A lone tryptophan stands out on this protein surface, its broad aromatic face bordered by small hydrophobic residues, with acidic residues further along the site. The surface belongs to a MerR family transcriptional regulator from Nocardiaceae, and the sequence shown may be only one domain of it. Proteins of this family bind DNA to control transcription. The binder is a nanobody, whose three variable loops (CDR1, CDR2 and CDR3) make the contacts. Everything reported here, structures and binding effects alike, was computed and not measured.

Target sequence: MAQVALCGSSVVAERFGVSRETVRRWALTGVLVPVVTTPGGHRRYSVADVDALASREDSSHESGDLGC

Starting nanobody sequence: QVQLQESGGGLVQPGGSLRLSCAASGLISSIIAMSWYRQAPGKERELVATTNYVSGKTQYADSVKGRFTISRDNAKNTVSLQMNSLKPEDTAVYYCNLVQRRRGEFIWYWGQGTQVTVSS

Folding the sequences together gives this model.
């Protein structure tokens, strides 16, 4: 059984070069669907989903996320 | 360069059902997500449901979970919202939204909206 690798909003923000508030807006508008929201309100994202989003029609070359 | 056309709105009694459709046309390349939002008079627009094309995941507002179902037909670039067990508080203009990524930027496109009225 494969485990799903997860990462937090800060890792996503660093991956895309955007603010954490931008990542929050992506979650609230469907751009990136979180796997779970913790009791403290922190969203967790699938690393695979984050990598797929980064690869989608990207105008620059980017490596996969190593921090998740 | 993307046009969204909603349909299926109308007047329905409490407990009833409606199915909304949204057809996307124009210069469509790399869809990230399609979503339904709603706005009632005097209230802010809120996300109702989304289907993410990158992950395949769906997301619903808590107020509609178990009653509404979003679905897509990729062959027609169409999403639908099946709304069951409708309540007066579901009365709103429902907007279709499409986000795609072009040249590294996300661009959100909106339809003109379709009215849903739930009243006896």
């Amino acid at each position: 059984m494969a485990q799903v690798a997860l990462c937090g909003s800060s890792v996503v923000a660093e991956r895309f070069g955007v603010s954490r508030e931008t990542v929050r807006r992506w979650a609230l508008t469907g751009v990136l669907v979180p796997v779970v929201t913790t009791p403290g309100g922190h969203r967790r994202y699938s690393v695979a989903d984050v990598d797929a989003l980064a690869s989608r029609e990207d105008s620059s070359h980017e490596s996969g996320d190593l921090g998740c | 360069q993307v046009q969204l056309q909603e349909s299926g709105g109308g007047l329905v009694q409490p407990g009833g059902s409606l199915r909304l459709s949204c057809a996307a046309s124009g210069l469509i390349s790399s869809i990230i997500a399609m979503s339904w939002y709603r706005q009632a008079p005097g209230k802010e627009r809120e996300l109702v449901a989304t289907t993410n094309y990158v992950s395949g995941k769906t997301q619903y507002a808590d107020s509609v979970k178990g009653r509404f179902t979003i679905s897509r037909d990729n062959a027609k670039n169409t999403v639908s919202l099946q709304m069951n067990s409708l309540k007066p508080e579901d009365t709103a203009v429902y907007y279709c939204n499409l986000v795609q990524r072009r040249r590294g930027e996300f661009i959100w496109y909106w339809g003109q909206g379709t009215q849903v009225t739930v009243s006896s």

Residues are numbered sequentially along each chain. The tryptophan is the target's W26. In the starting model, the binder's F106 covered it and also touched V31 and L53 of the target. From CDR1, I32 lay against V31, L53 and R56. From CDR2, V54 met A52, L53 and R56, while the side chains of N52 and Q59 hydrogen-bonded to the target's backbone, at G30 and V31 and at A27 respectively. K57, also in CDR2, formed a salt bridge with the target's D49. This design was the first lead.

The first mutant carried S30Y, in CDR1. With this substitution, binding was predicted to hold steady. S30 had only grazed the target's R56 and E57; Y30 lay against both and against D58, and the binder's R101 gained a salt bridge with E57. The added contacts brought no predicted benefit, perhaps because an aromatic ring gains little beside such charged, polar neighbors. The lead was unchanged.

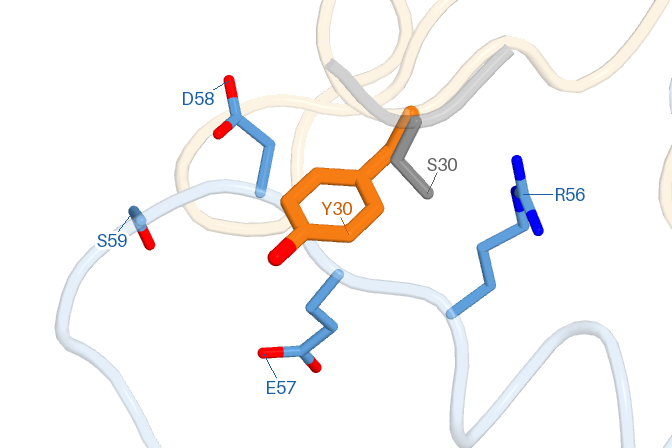
S30Y in close-up, with the old side chain in gray, the new one in orange and the target's R56, E57, D58 and S59 in blue. Each close-up shows one of several predicted models, with close polar atoms joined by dashes; the text goes by what most predictions agree on, which may be fewer bonds.

The next mutant combined two CDR2 substitutions, S55H + K57F. It looked like a worse binder than the current lead in the predictions. H55 stayed against D49 and added a side-chain hydrogen bond to that residue's backbone. F57 still rested on V33 but could not keep the salt bridge that K57 had made with D49. Losing that charge pairing probably hurt, though the pair was never separated. The lead stood.

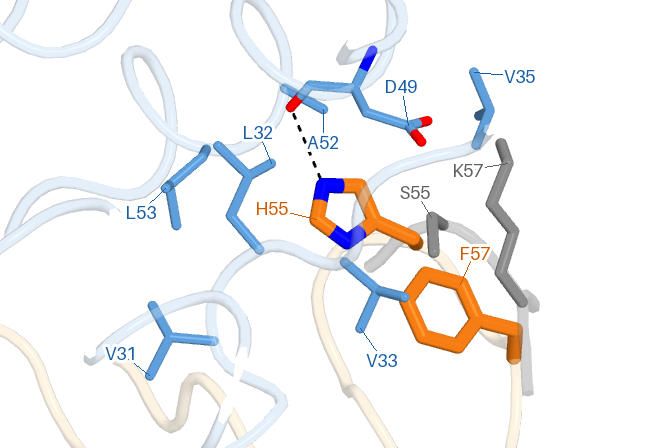
S55H + K57F beside the target's V33, D49 and neighboring residues.

S29G + R101K then changed CDR1 and CDR3 together. Once both were made, the interaction with the target was predicted to be strengthened. S29 had made no steady contact, and G29 only brushed S59. The side chain of R101 had hydrogen-bonded to the backbone of L53; that of K101 bonded instead to the backbone of R56 and lay against D58. The backbone of G104 also gained a hydrogen bond to D58. Lysine's positive charge plausibly suits a place beside an aspartate, but the separate shares of the two substitutions are unknown. This mutant became the current lead.

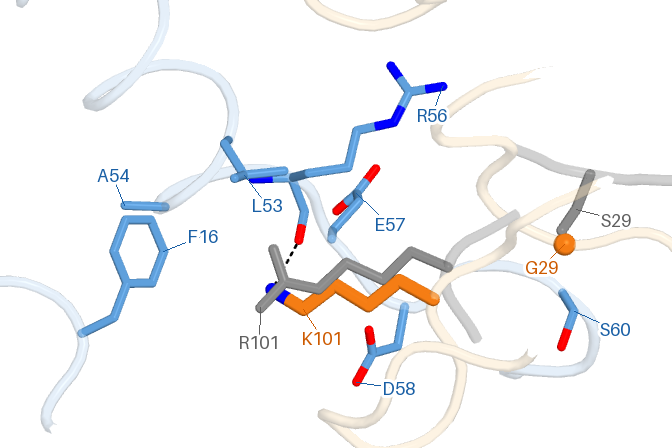
S29G + R101K near the target's L53, R56, E57 and D58.

On that background came Y53W + G104D, in CDR2 and CDR3. Judged against the current lead, the mutant's predicted hold on the target was looser. Both Y53 and W53 made only slight contact with R56. D104 lost the backbone hydrogen bond that G104 had made to D58, although S30 now rested on R56. A second negative charge near D58 may have been unwelcome, but the paired test does not prove it. The lead was kept.

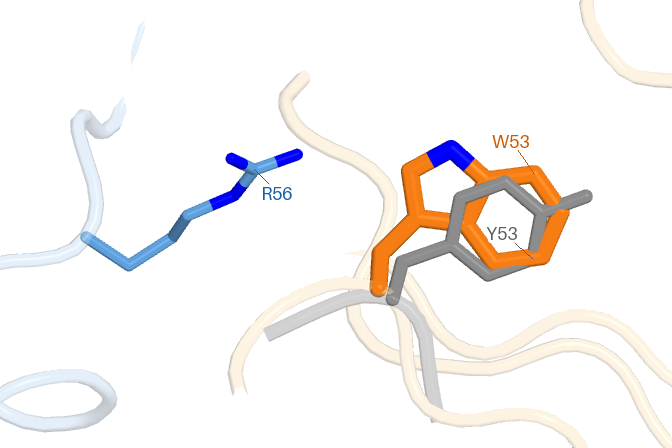
Y53W, one of the two substitutions in this mutant, beside the target's R56.

I32M altered the CDR1 isoleucine that sat among V31, L53 and R56. It left the binder's predicted hold on the target far looser than the current lead's. The new side chain could not be placed reliably in the model, so no contacts are available to explain the loss. Methionine's longer, more flexible chain may simply fit this spot less well. The lead remained.

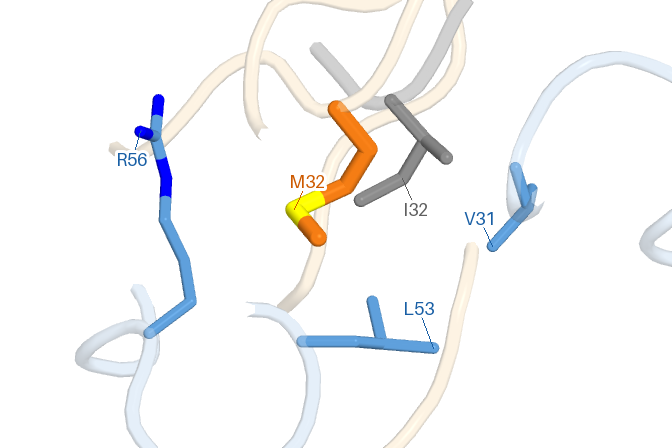
I32M beside the target's V31, L53 and R56.

The same position was tried again in I32L + R102W, which also altered CDR3. Carrying both, the binder formed a predicted interaction weaker than that of the current lead. L32 kept L53 and R56 but gave up V31. W102 lay against S59, where R102 had lightly touched D58. The backbone of S30 gained a hydrogen bond to S59, and the side chain of Y37 gained one to the backbone of L28. Leucine's different branching may have cost the V31 contact, but either substitution could have caused the decline. The lead did not change.

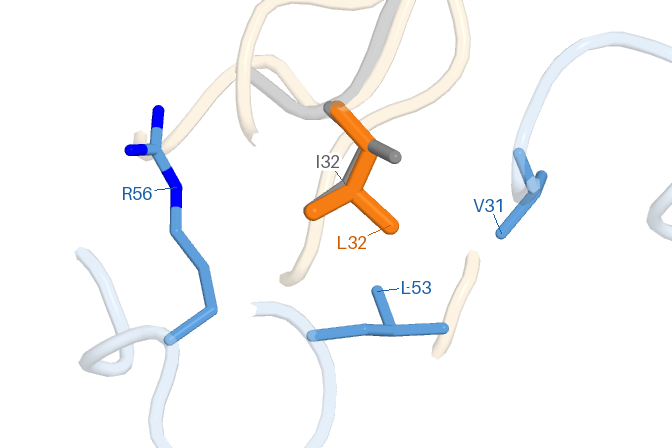
I32L, one of the two substitutions in this mutant, near the target's V31, L53 and R56.

V54I added a single carbon to a CDR2 side chain. With it, binding was predicted to weaken. I54 touched the same three target residues as V54: A52, L53 and R56. Elsewhere, the side chain of K101 lost its hydrogen bond to the backbone of R56. The extra bulk may have been slightly too much for a space that valine already filled. V54 stayed in the lead.

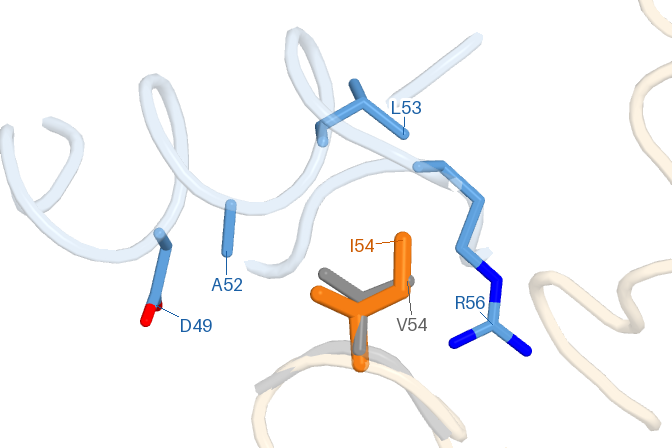
V54I beside the target's A52, L53 and R56.

S35Y placed a large aromatic residue at a CDR1 position where the small S35 had only just reached T29. The mutant looked like a far worse binder than the current lead, by prediction. Y35 had no dependable placement in the model, so the contacts cannot account for the result. Tyrosine's size is the likeliest difficulty. The lead was retained.

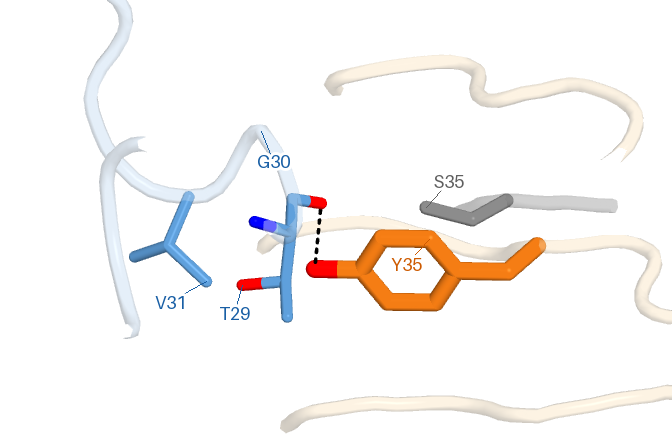
S35Y near the target's T29, G30 and V31.

N52S + F106I changed CDR2 and CDR3 together. Once they were made, the interaction with the target was predicted to be severely undermined. N52 had hydrogen-bonded through its side chain to the backbone of G30 and V31 and touched V33; F106 had covered W26, V31 and L53. Neither replacement was modelled with confidence. Serine is shorter than asparagine and may not have reached both bonding partners, but the result cannot be assigned to one substitution. The lead held.

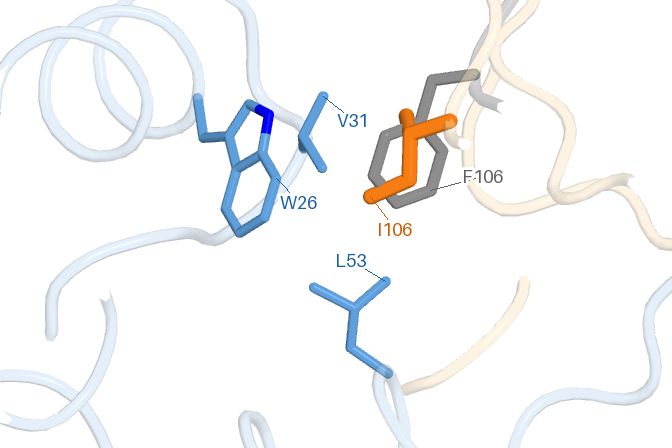
F106I, one of the two substitutions in this mutant, beside the target's W26, V31 and L53.

G29D + R102K changed CDR1 and CDR3. Judged against the current lead, the mutant's predicted hold was neither firmer nor looser. D29 hydrogen-bonded to both the side chain and the backbone of S59, yet it also sat close to D58, which carries the same charge. K102 touched D58 as lightly as R102 had. The new hydrogen bonds and the like-charge repulsion may have offset each other. The lead was unchanged.

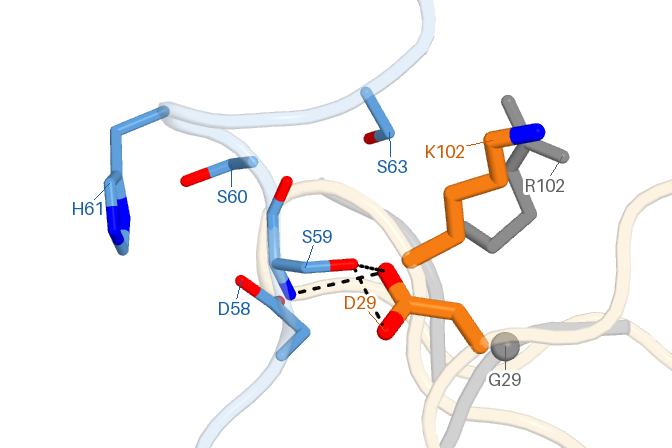
G29D + R102K near the target's D58, S59 and neighboring residues.

T50A trimmed a CDR2 side chain that rested on G30. It left the binder's predicted hold looser than the current lead's. A50 made only a passing contact with the same glycine. The smaller side chain probably filled the space less completely. T50 was kept.

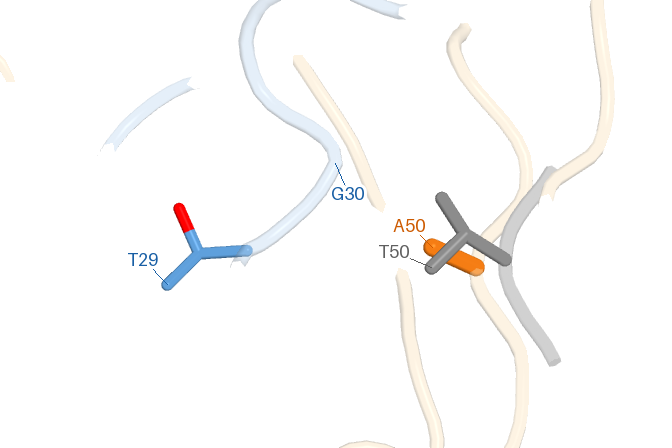
T50A beside the target's T29 and G30.

V99G removed a CDR3 side chain that, in the current lead, made slight contact with V31. Carrying it, the binder formed a predicted interaction far weaker than the lead's. The model gave no trustworthy position for G99. So slight a contact does not explain so large a loss; glycine's added flexibility may have unsettled the loop. The lead stood.

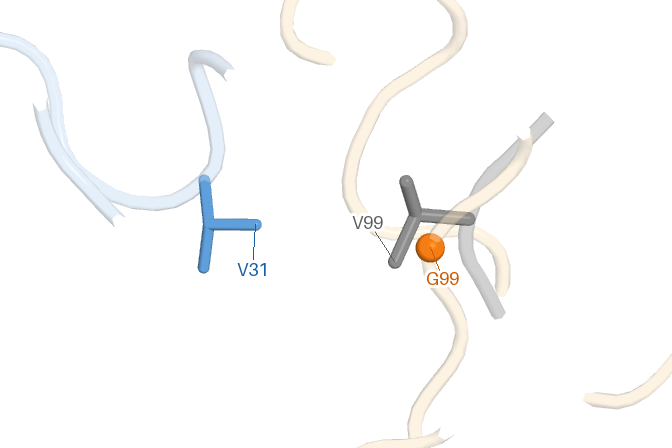
V99G near the target's V31.

G104L + F106L returned to two CDR3 positions. With both, binding was predicted to hold steady. L104 lost the backbone hydrogen bond to D58. L106 kept W26 and V31 but not L53, while S30 came to rest on R56. Leucine is still hydrophobic, which may be why position 106 tolerated it here. The lead was retained.

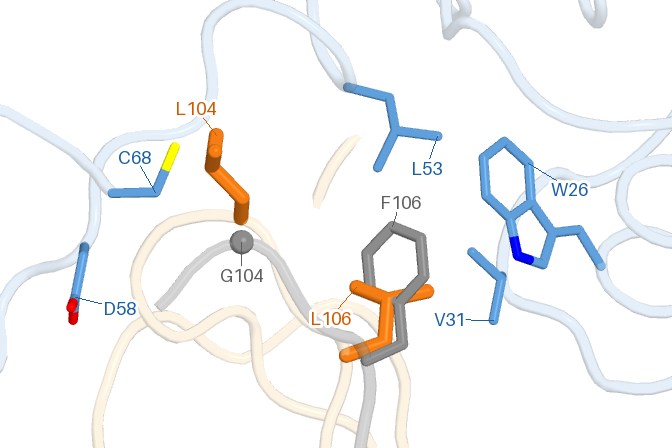
G104L + F106L near the target's W26, V31, L53 and D58.

K57R exchanged one positively charged CDR2 residue for another. The mutant looked like a better binder than the current lead, as predicted. R57 kept both the contact with V33 and the salt bridge with D49. The backbones of S30 and K101 each gained a hydrogen bond to S59. Arginine's broader charged group may suit this acidic partner better. K57R entered the current lead.

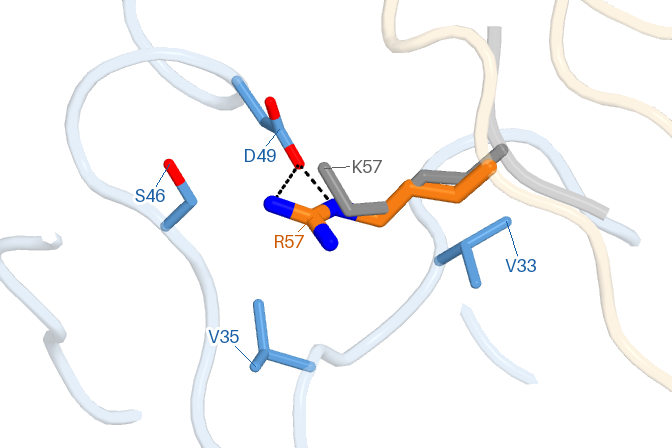
K57R near the target's V33, V35, S46 and D49.

R57Y then tested an uncharged aromatic residue at that position. Once it was made, the interaction with the target was predicted to be severely undermined. Y57 only skimmed D49, losing the salt bridge and the contact with V33. The side chain of Q59 lost its hydrogen bond to the backbone of A27. K101 gained side-chain hydrogen bonds to the backbones of L53 and A54 but gave up its contact with D58 and its backbone bond with S59. The missing positive charge is the simplest explanation. R57 stayed.

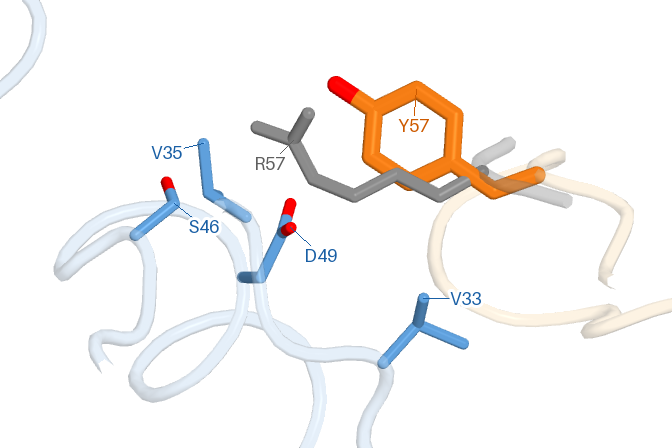
R57Y near the target's V33, V35, S46 and D49.

W108H replaced a large CDR3 aromatic residue that lay against T29 and V31. Judged against the current lead, the mutant's predicted hold was firmer. H108 kept T29 but not V31, so the contacts do not explain the gain. A smaller, more polar ring may be better suited to this spot. W108H was carried forward.

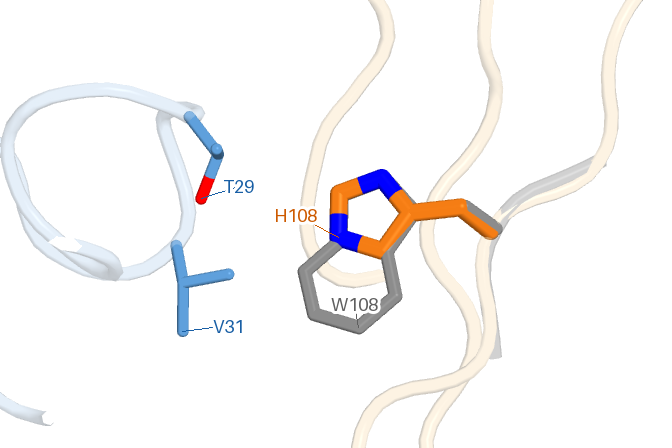
W108H beside the target's T29 and V31.

That mutant was the best design overall, combining S29G, R101K, K57R and W108H, and it was predicted to bind far better than the starting nanobody.

Final nanobody sequence: QVQLQESGGGLVQPGGSLRLSCAASGLIGSIIAMSWYRQAPGKERELVATTNYVSGRTQYADSVKGRFTISRDNAKNTVSLQMNSLKPEDTAVYYCNLVQKRRGEFIHYWGQGTQVTVSS

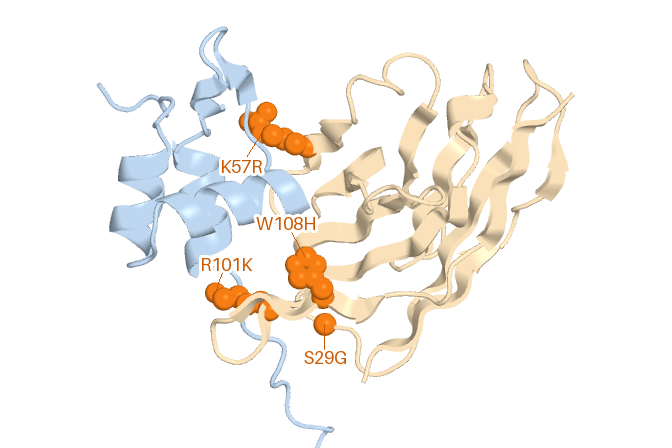
The whole final complex, with the target in pale blue, the binder in pale orange and the side chains that differ from the start as orange spheres.

The predictions favor a binder that joins a close-fitting hydrophobic patch to well-placed charge and hydrogen bonding. Around V31, L53 and R56, position 32 favored isoleucine: methionine fared far worse, and leucine was worse in a paired test. Position 54 favored valine over the bulkier isoleucine, and position 50 favored threonine over alanine. Position 99 needed more than glycine, and position 35 did not accept tyrosine.

Opposite D49, position 57 called for a positive charge, with arginine preferred to lysine. Tyrosine there was far worse, and phenylalanine was worse alongside S55H. Lysine at 101 suited the region around R56 and D58, though it was tested only with S29G. N52 and Q59 supplied side-chain hydrogen bonds to the target's backbone and are sensible to keep, although N52 was changed only alongside F106 and Q59 was never varied.

Over W26, position 106 appeared to need a hydrophobic side chain. Phenylalanine served in the final design, leucine was tolerated alongside G104L, and isoleucine appeared only in the failed pair with N52S. At 108, histidine was preferred to tryptophan. An aspartate at 104, near D58, is best avoided, with the caution that it was tested only with Y53W. Positions 29 and 30 were more forgiving, and the new contacts made there by D29 and Y30 brought no predicted gain. More contacts alone are therefore a poor guide at this site; the character and fit of each side chain matter more.